# Mutating a minibinder against an Acidiplasma dehydrogenase

The target was a dehydrogenase from Acidiplasma, possibly a single domain of it.

Target sequence: MDEKTRKSETALYINELLQMNQNEIEKIMRDMIIEMRKATDENYVNFCITVFKVISEMDGDKIRDYLNLRVKANMDLPEMIRDRDLKMMEKALAAAPDDVIQKISKYMPNF

Starting binder: EMTLEEGREEWERFYEWVKRVLPEEVALFSRLEVVALYLAAKLVFGVTPEEFKEMLRRIAAIRQ

The predicted pose of the binder on its target:
């Protein structure tokens, strides 16, 4: 799958996701993270970077809502899955384009 | 370049297909949850729709 298609499908997913109630959003996020537990670090990080690129193009309210729910979803995961998820997010923040990070960092809770 | 409408149409065709071939399993999930799991399978693992079908069957069995 090329980068353009990856970004477009991720954008469609996130836009539909944010129209649901918060409990359902958290559940779907947790299910997706659990499924990613067997992904390589590279594929996991690349997906996180794609998410950051997508949400950086959204309104600040939506960036904040996404990141708050994403942190809450992480907090409810089993320790091993949670700790890896945090490491992958840290790597993605370090690797994402600077302009993307500038836009989303003001909404990051404690990264 | 895939538009939002083209992407939505692909997801609709995919969802209707998986509903047809695994109706009992799909009933355990919301539409967007199926789409999210498919997105993970496709983007992260590179699975085909047929491989995802088998993956969804396994996930459904665990949840029952």
């Amino acid at each position: 799958m090329d980068e353009k298609t990856r970004k477009s499908e991720t954008a469609l997913y996130i836009n539909e996701l944010l129209q649901m109630n918060q409990n359902e959003i958290e559940k779907i996020m947790r299910d997706m993270i659990i499924e990613m537990r067997k992904a390589t670090d590279e594929n996991y990080v690349n997906f996180c970077i794609t998410v950051f690129k997508v949400i950086s193009e959204m309104d600040g309210d939506k960036i904040r809502d996404y990141l708050n729910l994403r942190v809450k979803a992480n907090m409810d995961l089993p320790e091993m899955i949670r700790d890896r998820d945090l490491k992958m997010m840290e790597k993605a923040l370090a690797a994402a384009p600077d302009d993307v990070i500038q836009k989303i960092s003001k909404y990051m809770p404690n990264f | 370049e895939m538009t939002l409408e083209e992407g939505r149409e692909e997801w609709e065709r995919f969802y209707e297909w998986v509903k047809r071939v695994l109706p009992e399993e799909v009933a355990l999930f919301s539409r967007l949850e199926v789409v999210a799991l498919y997105l993970a399978a496709k983007l992260v693992f590179g699975v085909t729709p047929e491989e995802f079908k088998e993956m969804l069957r396994r996930i459904a069995a665990i949840r029952q």

All structures and outcomes came from a model that predicts complexes and scores their interfaces, and none was confirmed by experiment.

## Trial 1

Two mutations were made in the binder's third helix, Leu32 to Lys and Glu33 to Arg. Leu32 had rested against target Glu16, Leu17, Met20 and Ile28, while Glu33 had formed a salt bridge with target Lys27, near the like-charged Asp31.

The pair was predicted to impair binding severely, and the binder could not be placed with confidence. Adjacent positive charges may have suited this partly hydrophobic patch poorly, but neither mutation could be blamed alone. The starting design remained the incumbent, the best so far and the basis for the next trial.

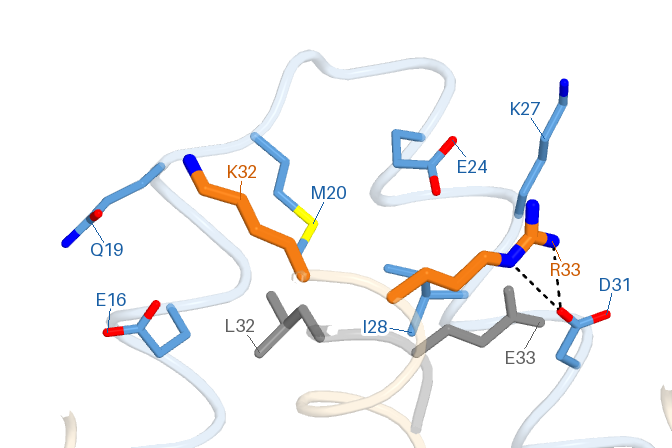
Leu32 to Lys and Glu33 to Arg near target Glu16, Met20 and Lys27, with old side chains gray, new ones orange and target residues blue. In every panel, a dashed line is a polar contact in that particular model; the text follows the consensus of the predictions, so the two can differ.

## Trial 2

Binder Leu37, which lay against target Glu35 from helix 3, was changed to Met.

The variant was inferior by the score and was dropped. No reliable arrangement emerged, leaving the cause uncertain. Methionine is hydrophobic too, but its flexible, unbranched chain may have filled the space less well.

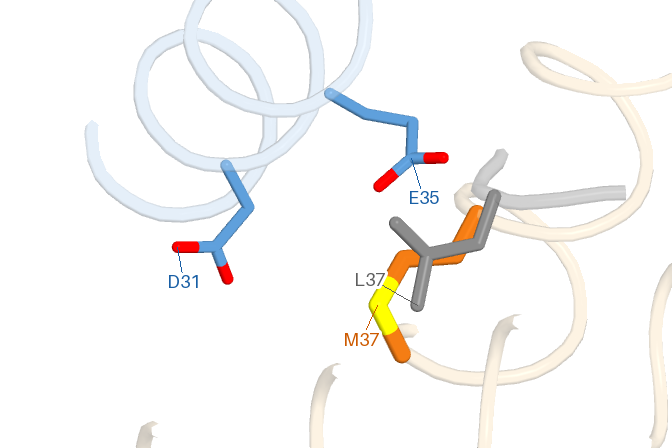
Leu37 to Met beside target Asp31 and Glu35.

## Trial 3

Leu39 to Pro altered a helix 3 residue that had touched target Glu9 and Tyr13.

By the model, this binder was far less likely to bind, and its position on the target was unresolved. Proline lacks the amide hydrogen needed for helical hydrogen bonding, so it probably distorted the binder's main contact helix.

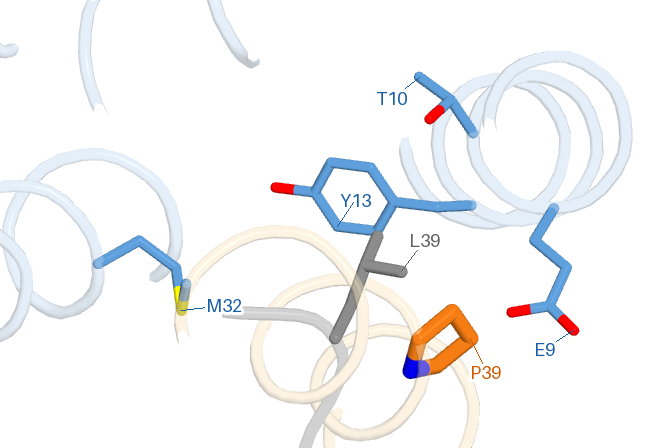
Leu39 to Pro with target Glu9, Thr10 and Tyr13.

## Trial 4

One turn along the helix, binder Leu43 was mutated to Phe. The leucine had nestled among target Met1, Arg6 and Phe47.

The mutation was computed to be unfavorable. There was no trustworthy complex to inspect, but a rigid aromatic ring may have been too bulky for the site.

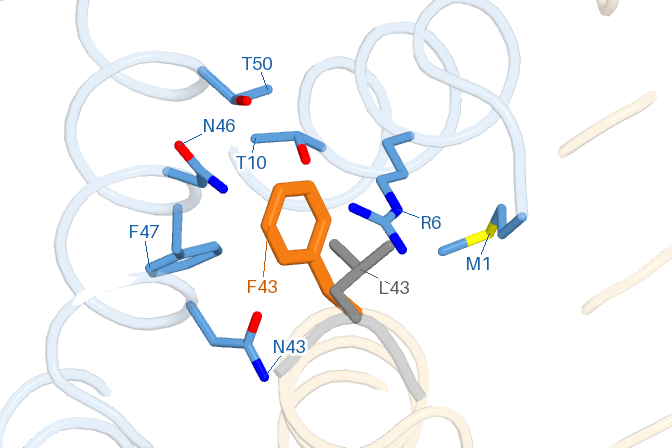
Leu43 to Phe among target Met1, Arg6 and Phe47.

## Trial 5

Lys42 to Gln and Val44 to Phe were combined in helix 3. Lys42 had touched target Met1 and formed a salt bridge with Glu9. Val44 had contacted target Met36, Ala39 and Phe47, with a backbone hydrogen bond to Asn43.

The result was far inferior by the score, with no dependable placement. Glutamine removed a charge and phenylalanine added bulk, and either or both could have been responsible.

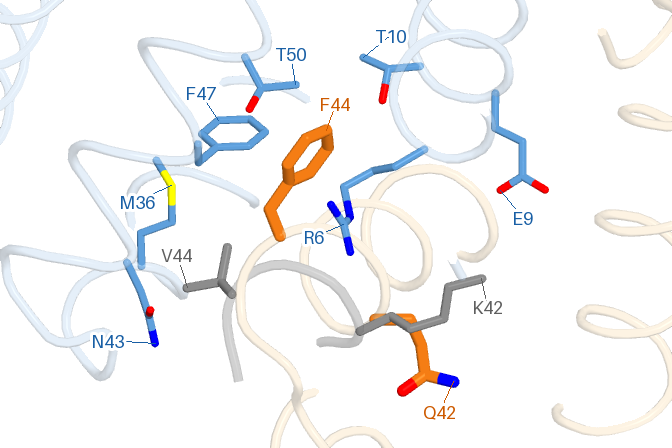
Lys42 to Gln and Val44 to Phe near target Glu9, Met36 and Phe47.

## Trial 6

Binder Val44 to His was tried alone, at the same patch of target Met36, Ala39 and Phe47.

Histidine was predicted to impair binding, and the starting design stayed the incumbent. The new contacts could not be read reliably, though a larger, polar ring was plausibly a poor match for these nonpolar neighbors.

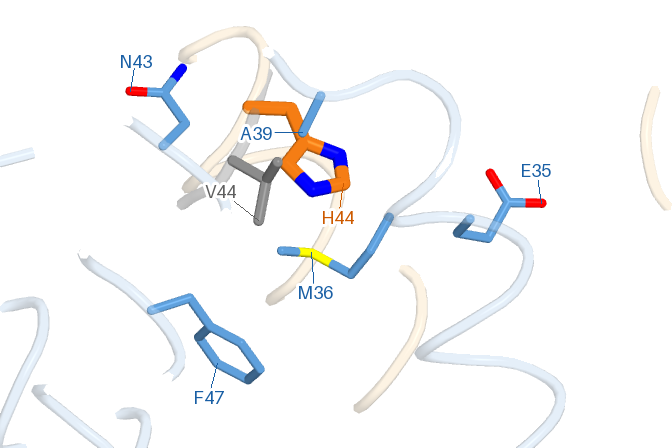
Val44 to His beside target Met36, Ala39 and Phe47.

## Trial 7

Ala36 to Arg replaced a small helix 3 side chain that had sat against target Tyr13.

This was computed to be strongly unfavorable, and the model settled on no convincing complex. Alanine lets helices approach closely, so a long, charged side chain probably had too little room.

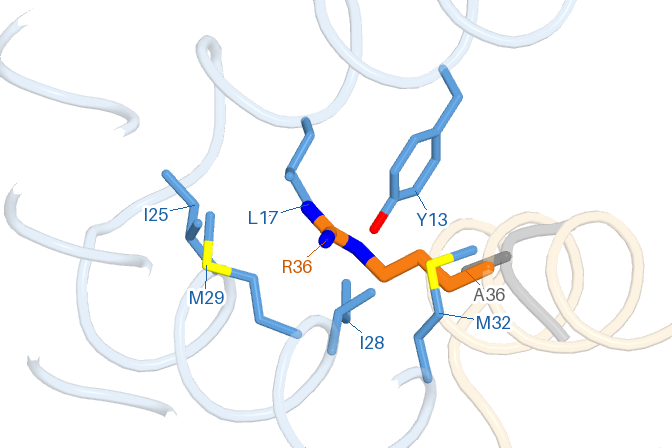
Ala36 to Arg, overlaid on the earlier design's pose, near target Tyr13, Leu17 and Met32.

## Trial 8

Leu4 to Ile in binder helix 1 was paired with Ser30 to Ala in a loop. Leu4 had leaned on target Leu12, while Ser30 had only grazed target Glu24 and Ile28.

The model rated the variant much less likely to bind and could not position it securely. The contacts did not explain so large a loss. Isoleucine's branching near the backbone, or the loss of serine's hydroxyl just before helix 3, might have disturbed the binder's shape.

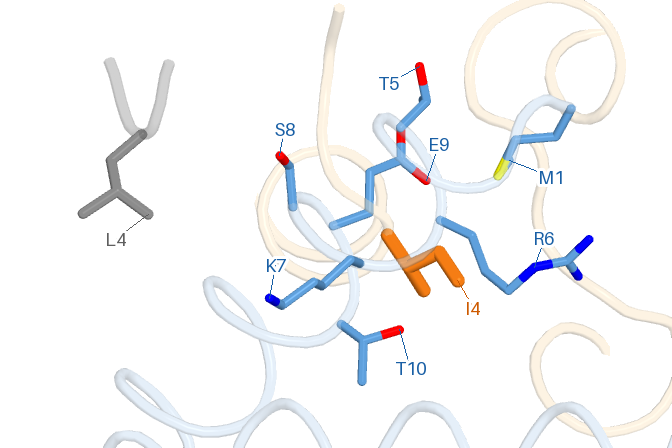
Leu4 to Ile, overlaid on the earlier design's pose, near target Thr5, Ser8 and Glu9.

## Trial 9

Binder Leu32 was changed to His, at the helix 3 position that had touched target Glu16, Leu17, Met20 and Ile28.

The mutation was predicted to improve binding greatly, and the variant became the incumbent. His32 formed a hydrogen bond with target Glu16 and lay against Gln19 and Met20. A side chain able both to pack and to donate a hydrogen bond probably suited this mixed surface better than leucine.

The wider interface shifted too, which may have contributed. Binder Glu33, Val35 and Leu37 gained contacts with target Met20, Glu16 and Ile28, respectively. Binder Arg8 lost its salt bridge to Glu16, while binder Trp11 and the like-charged Glu10 no longer sat close to target Glu9.

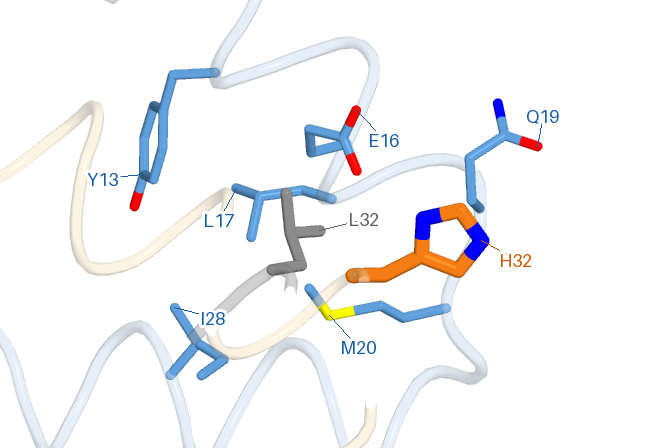
Leu32 to His with target Glu16, Gln19 and Met20.

## Trial 10

Val44 to Leu was made on the new incumbent, in which the valine touched target Met36 and Phe47 and had a backbone hydrogen bond to Asn43.

Leucine proved inferior by the score and was not kept. It preserved those interactions, but neighboring binder Phe45 lost contact with target Glu35. Even a modest increase in size may have nudged this end of the helix.

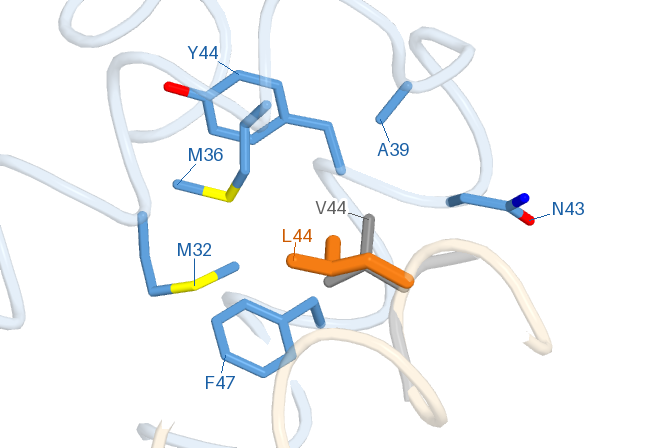
Val44 to Leu beside target Met36, Asn43 and Phe47.

## Trial 11

Binder Glu33 was mutated to Met. The glutamate had lain against target Met20 and Ile28, close to the negative charge of Glu24.

Predicted binding was essentially unchanged, so the incumbent stood. Met33 touched the same target residues without the charge conflict, and binder Glu1 gained a salt bridge to target Lys4. The repulsion had perhaps cost little.

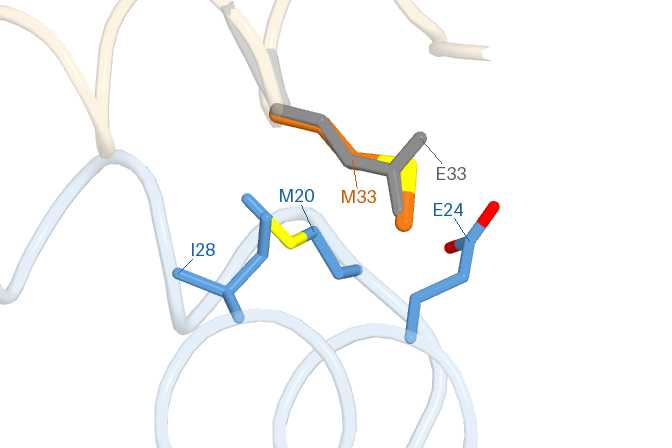
Glu33 to Met with target Met20, Glu24 and Ile28.

## Trial 12

Leu39 to Phe enlarged a binder side chain that now rested on target Leu12 and Tyr13.

The change was computed to be unfavorable and was discarded. Phe39 kept both contacts and reached target Glu9, as did binder Lys42. However, binder Glu10 approached Glu9 and binder Arg63 approached target Lys27. Accommodating the ring may have forced these like charges together.

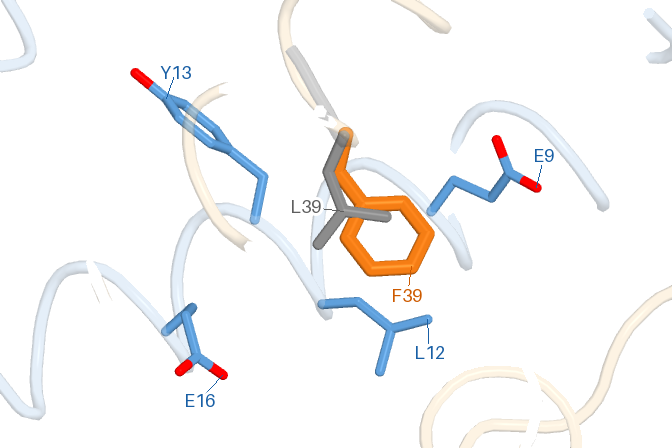
Leu39 to Phe against target Glu9, Leu12 and Tyr13.

## Trial 13

Glu33 to Ile was combined with Ile59 to His in binder helix 4. Glu33 had contacted target Met20 and Ile28 near Glu24, and Ile59 had touched target Asp31 and Glu35.

Together they were predicted to impair binding sharply, leaving no credible bound arrangement. The tolerance for methionine at position 33 cast some suspicion on His59, but isoleucine has a different shape, and neither mutation was tested alone.

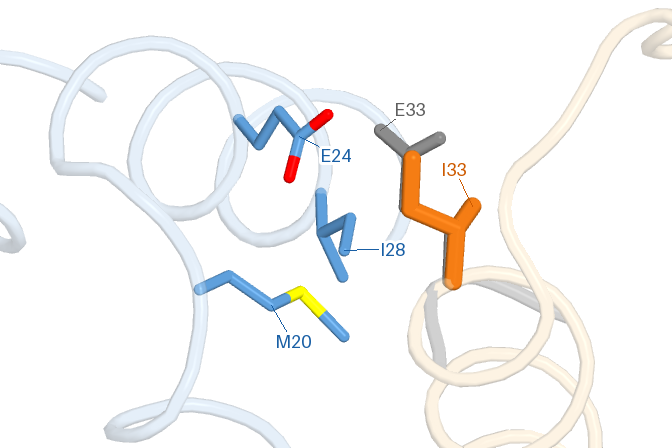
Glu33 to Ile near target Met20, Glu24 and Ile28.

## Trial 14

Met55 to Pro changed a helix 4 residue that had contacted target Met32 and Glu35.

The variant was superior by the score and became the incumbent, carrying His32 with it. Pro55 only brushed Glu35 and binder Ile59 lost contact with that residue, while binder Arg58 gained a contact with target Lys38. These changes did not readily explain the gain. Proline usually disrupts helices, but here it may have repositioned helix 4 usefully.

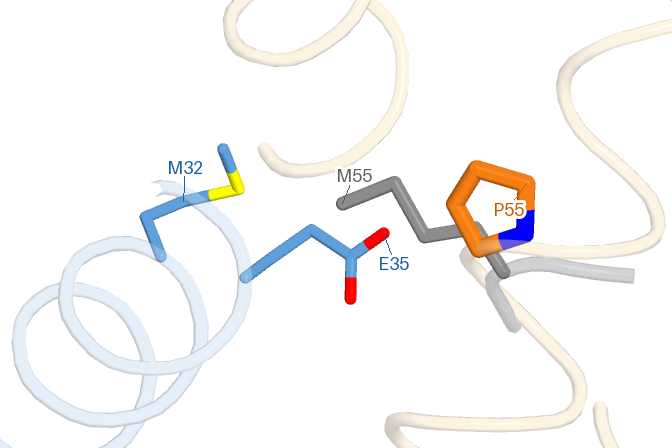
Met55 to Pro beside target Met32 and Glu35.

## Trial 15

Gly7 to Val added a side chain in binder helix 1, where glycine had made no consistent contact with the target.

The effect was computed to be about neutral, and glycine was retained. Val7 reached target Leu12, but that hydrophobic contact was apparently insufficient to matter.

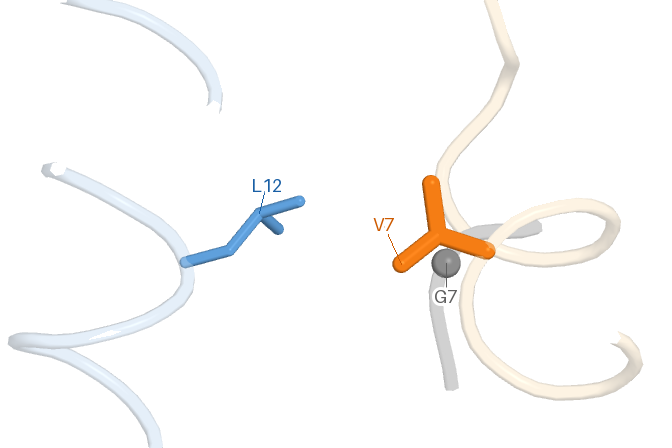
Gly7 to Val next to target Leu12.

## Trial 16

Trp11 to Ala in helix 1 accompanied Ile62 to Arg in helix 4. Both old residues had made only glancing contacts, Trp11 with target Leu12 and Ile62 with target Ile34.

By the model, the double mutant was more likely to bind, and both mutations entered the incumbent. Ala11 had no stable target contact, whereas Arg62 lay along Ile34 and formed a salt bridge with target Glu35. Binder Lys42 and Ile59 also gained packing against target Glu9 and Glu35, respectively. The salt bridge offered a plausible explanation, but removing the bulky tryptophan could have helped too.

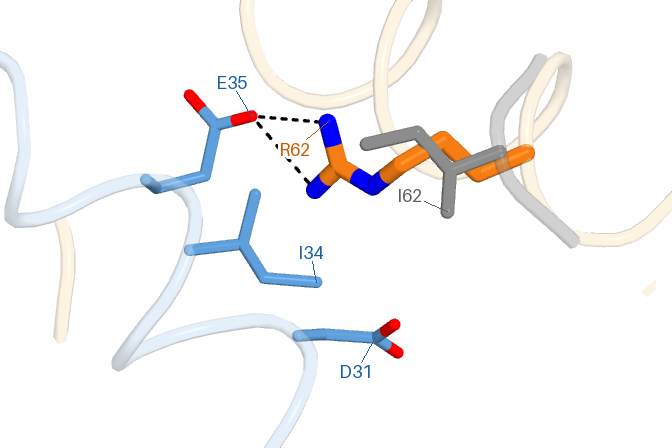
Ile62 to Arg with target Asp31, Ile34 and Glu35.

## Trial 17

Gly7 to Val was tried on the updated incumbent, where the glycine lightly touched target Leu12.

This time it was predicted to improve binding and was carried forward. Val7 fitted against target Ser8, Glu9 and Leu12. Binder Met2 gained backbone hydrogen bonds to target Thr5 and Ser8, although binder Glu1 came near the like-charged target Asp2. Removing Trp11, one helical turn from position 7, may have let helix 1 settle closer than in trial 15, though Arg62 had arrived in the same step.

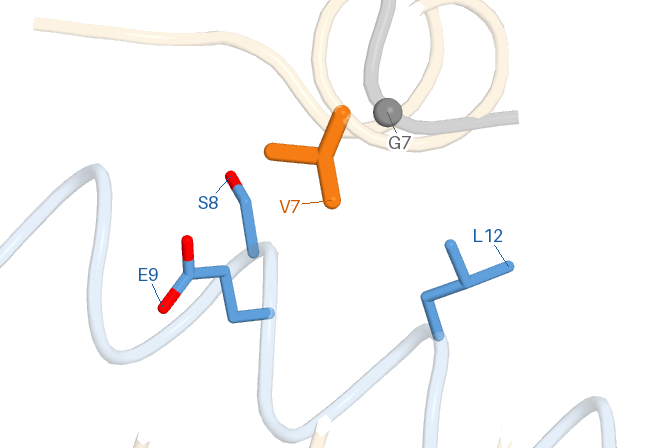
Gly7 to Val among target Ser8, Glu9 and Leu12.

## Trial 18

Binder Val44 was changed to Tyr. The valine had still contacted target Met36 and Phe47, with its backbone hydrogen bond to Asn43.

The mutation was computed to be unfavorable, and valine stayed. The ring kept those interactions and reached Ala39 and Tyr44 of the target, while binder Arg62 gained a salt bridge to target Asp31. However, binder Ala40 and Lys42 lost contact with target Phe47 and Met1, respectively, and binder Leu43 lost its backbone hydrogen bond to target Arg6. Extra bulk again seemed to displace neighbors.

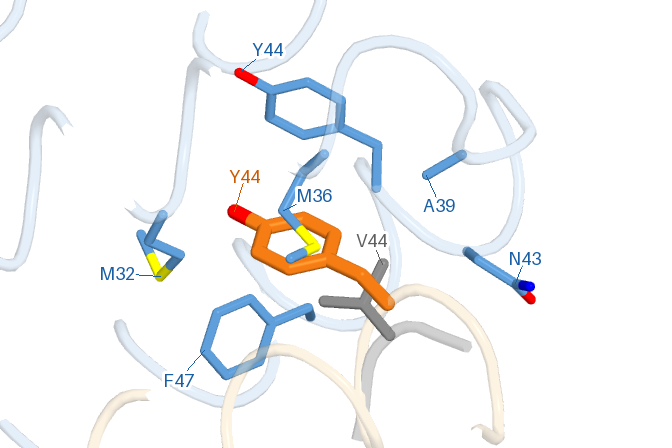
Binder Val44 to Tyr near target Met36, Ala39, Tyr44 and Phe47.

## Trial 19

His32 to Arg replaced the binder residue that hydrogen-bonded to target Glu16 and touched Gln19 and Met20.

The two designs were about level by the score, so histidine remained. Arg32 kept the same partners and formed a salt bridge with Glu16. Losses elsewhere may have offset this: binder Val35 parted from Glu16, Ala40 from target Phe47, and Val44 lost its backbone hydrogen bond to target Asn43. Positive charge at position 32 was thus tolerated here, making it a doubtful sole explanation for trial 1.

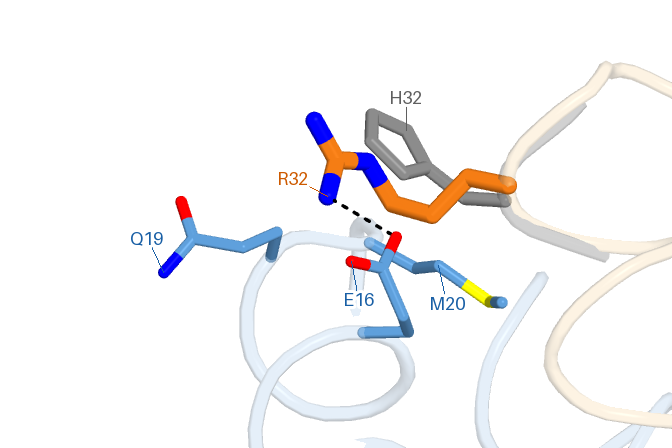
His32 to Arg with target Glu16, Gln19 and Met20.

## What the predictions favored

The best design was the incumbent from trial 17, far superior to the start by the score and modelled with a confident interface. It carried Gly7 to Val, Trp11 to Ala, Leu32 to His, Met55 to Pro and Ile62 to Arg.

Final binder: EMTLEEVREEAERFYEWVKRVLPEEVALFSRHEVVALYLAAKLVFGVTPEEFKEPLRRIAARRQ

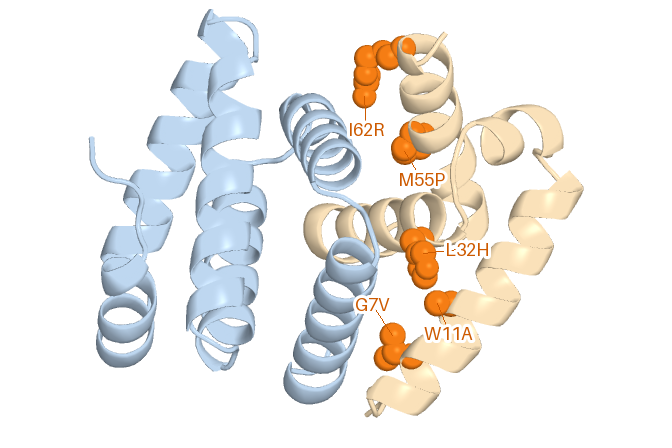
The final complex, with the target pale blue, the binder pale orange and side chains that differ from the start as orange spheres.

Binder helix 3 carried the center of the interface, along target Tyr13, Ile28, Met32, Met36 and Phe47. There the predictions favored closely fitting aliphatic side chains: alanine at 36, leucine at 37, 39 and 43, and valine at 44. At binder position 32 they favored histidine, or about equally arginine, each able to engage target Glu16 while resting on Met20. Position 33 accepted glutamate or methionine.

On the flanks, the model preferred binder Val7 against target Ser8, Glu9 and Leu12, but only once Ala11 and Arg62 were present. In helix 4 it favored Pro55 for unclear reasons, and the best design set arginines at 58, 62 and 63 against the target's acidic Asp31 and Glu35 patch.

The predictions argued against arginine at binder position 36, methionine at 37, proline at 39, phenylalanine at 39 or 43, and every larger replacement tried for Val44, even one that added contacts of its own.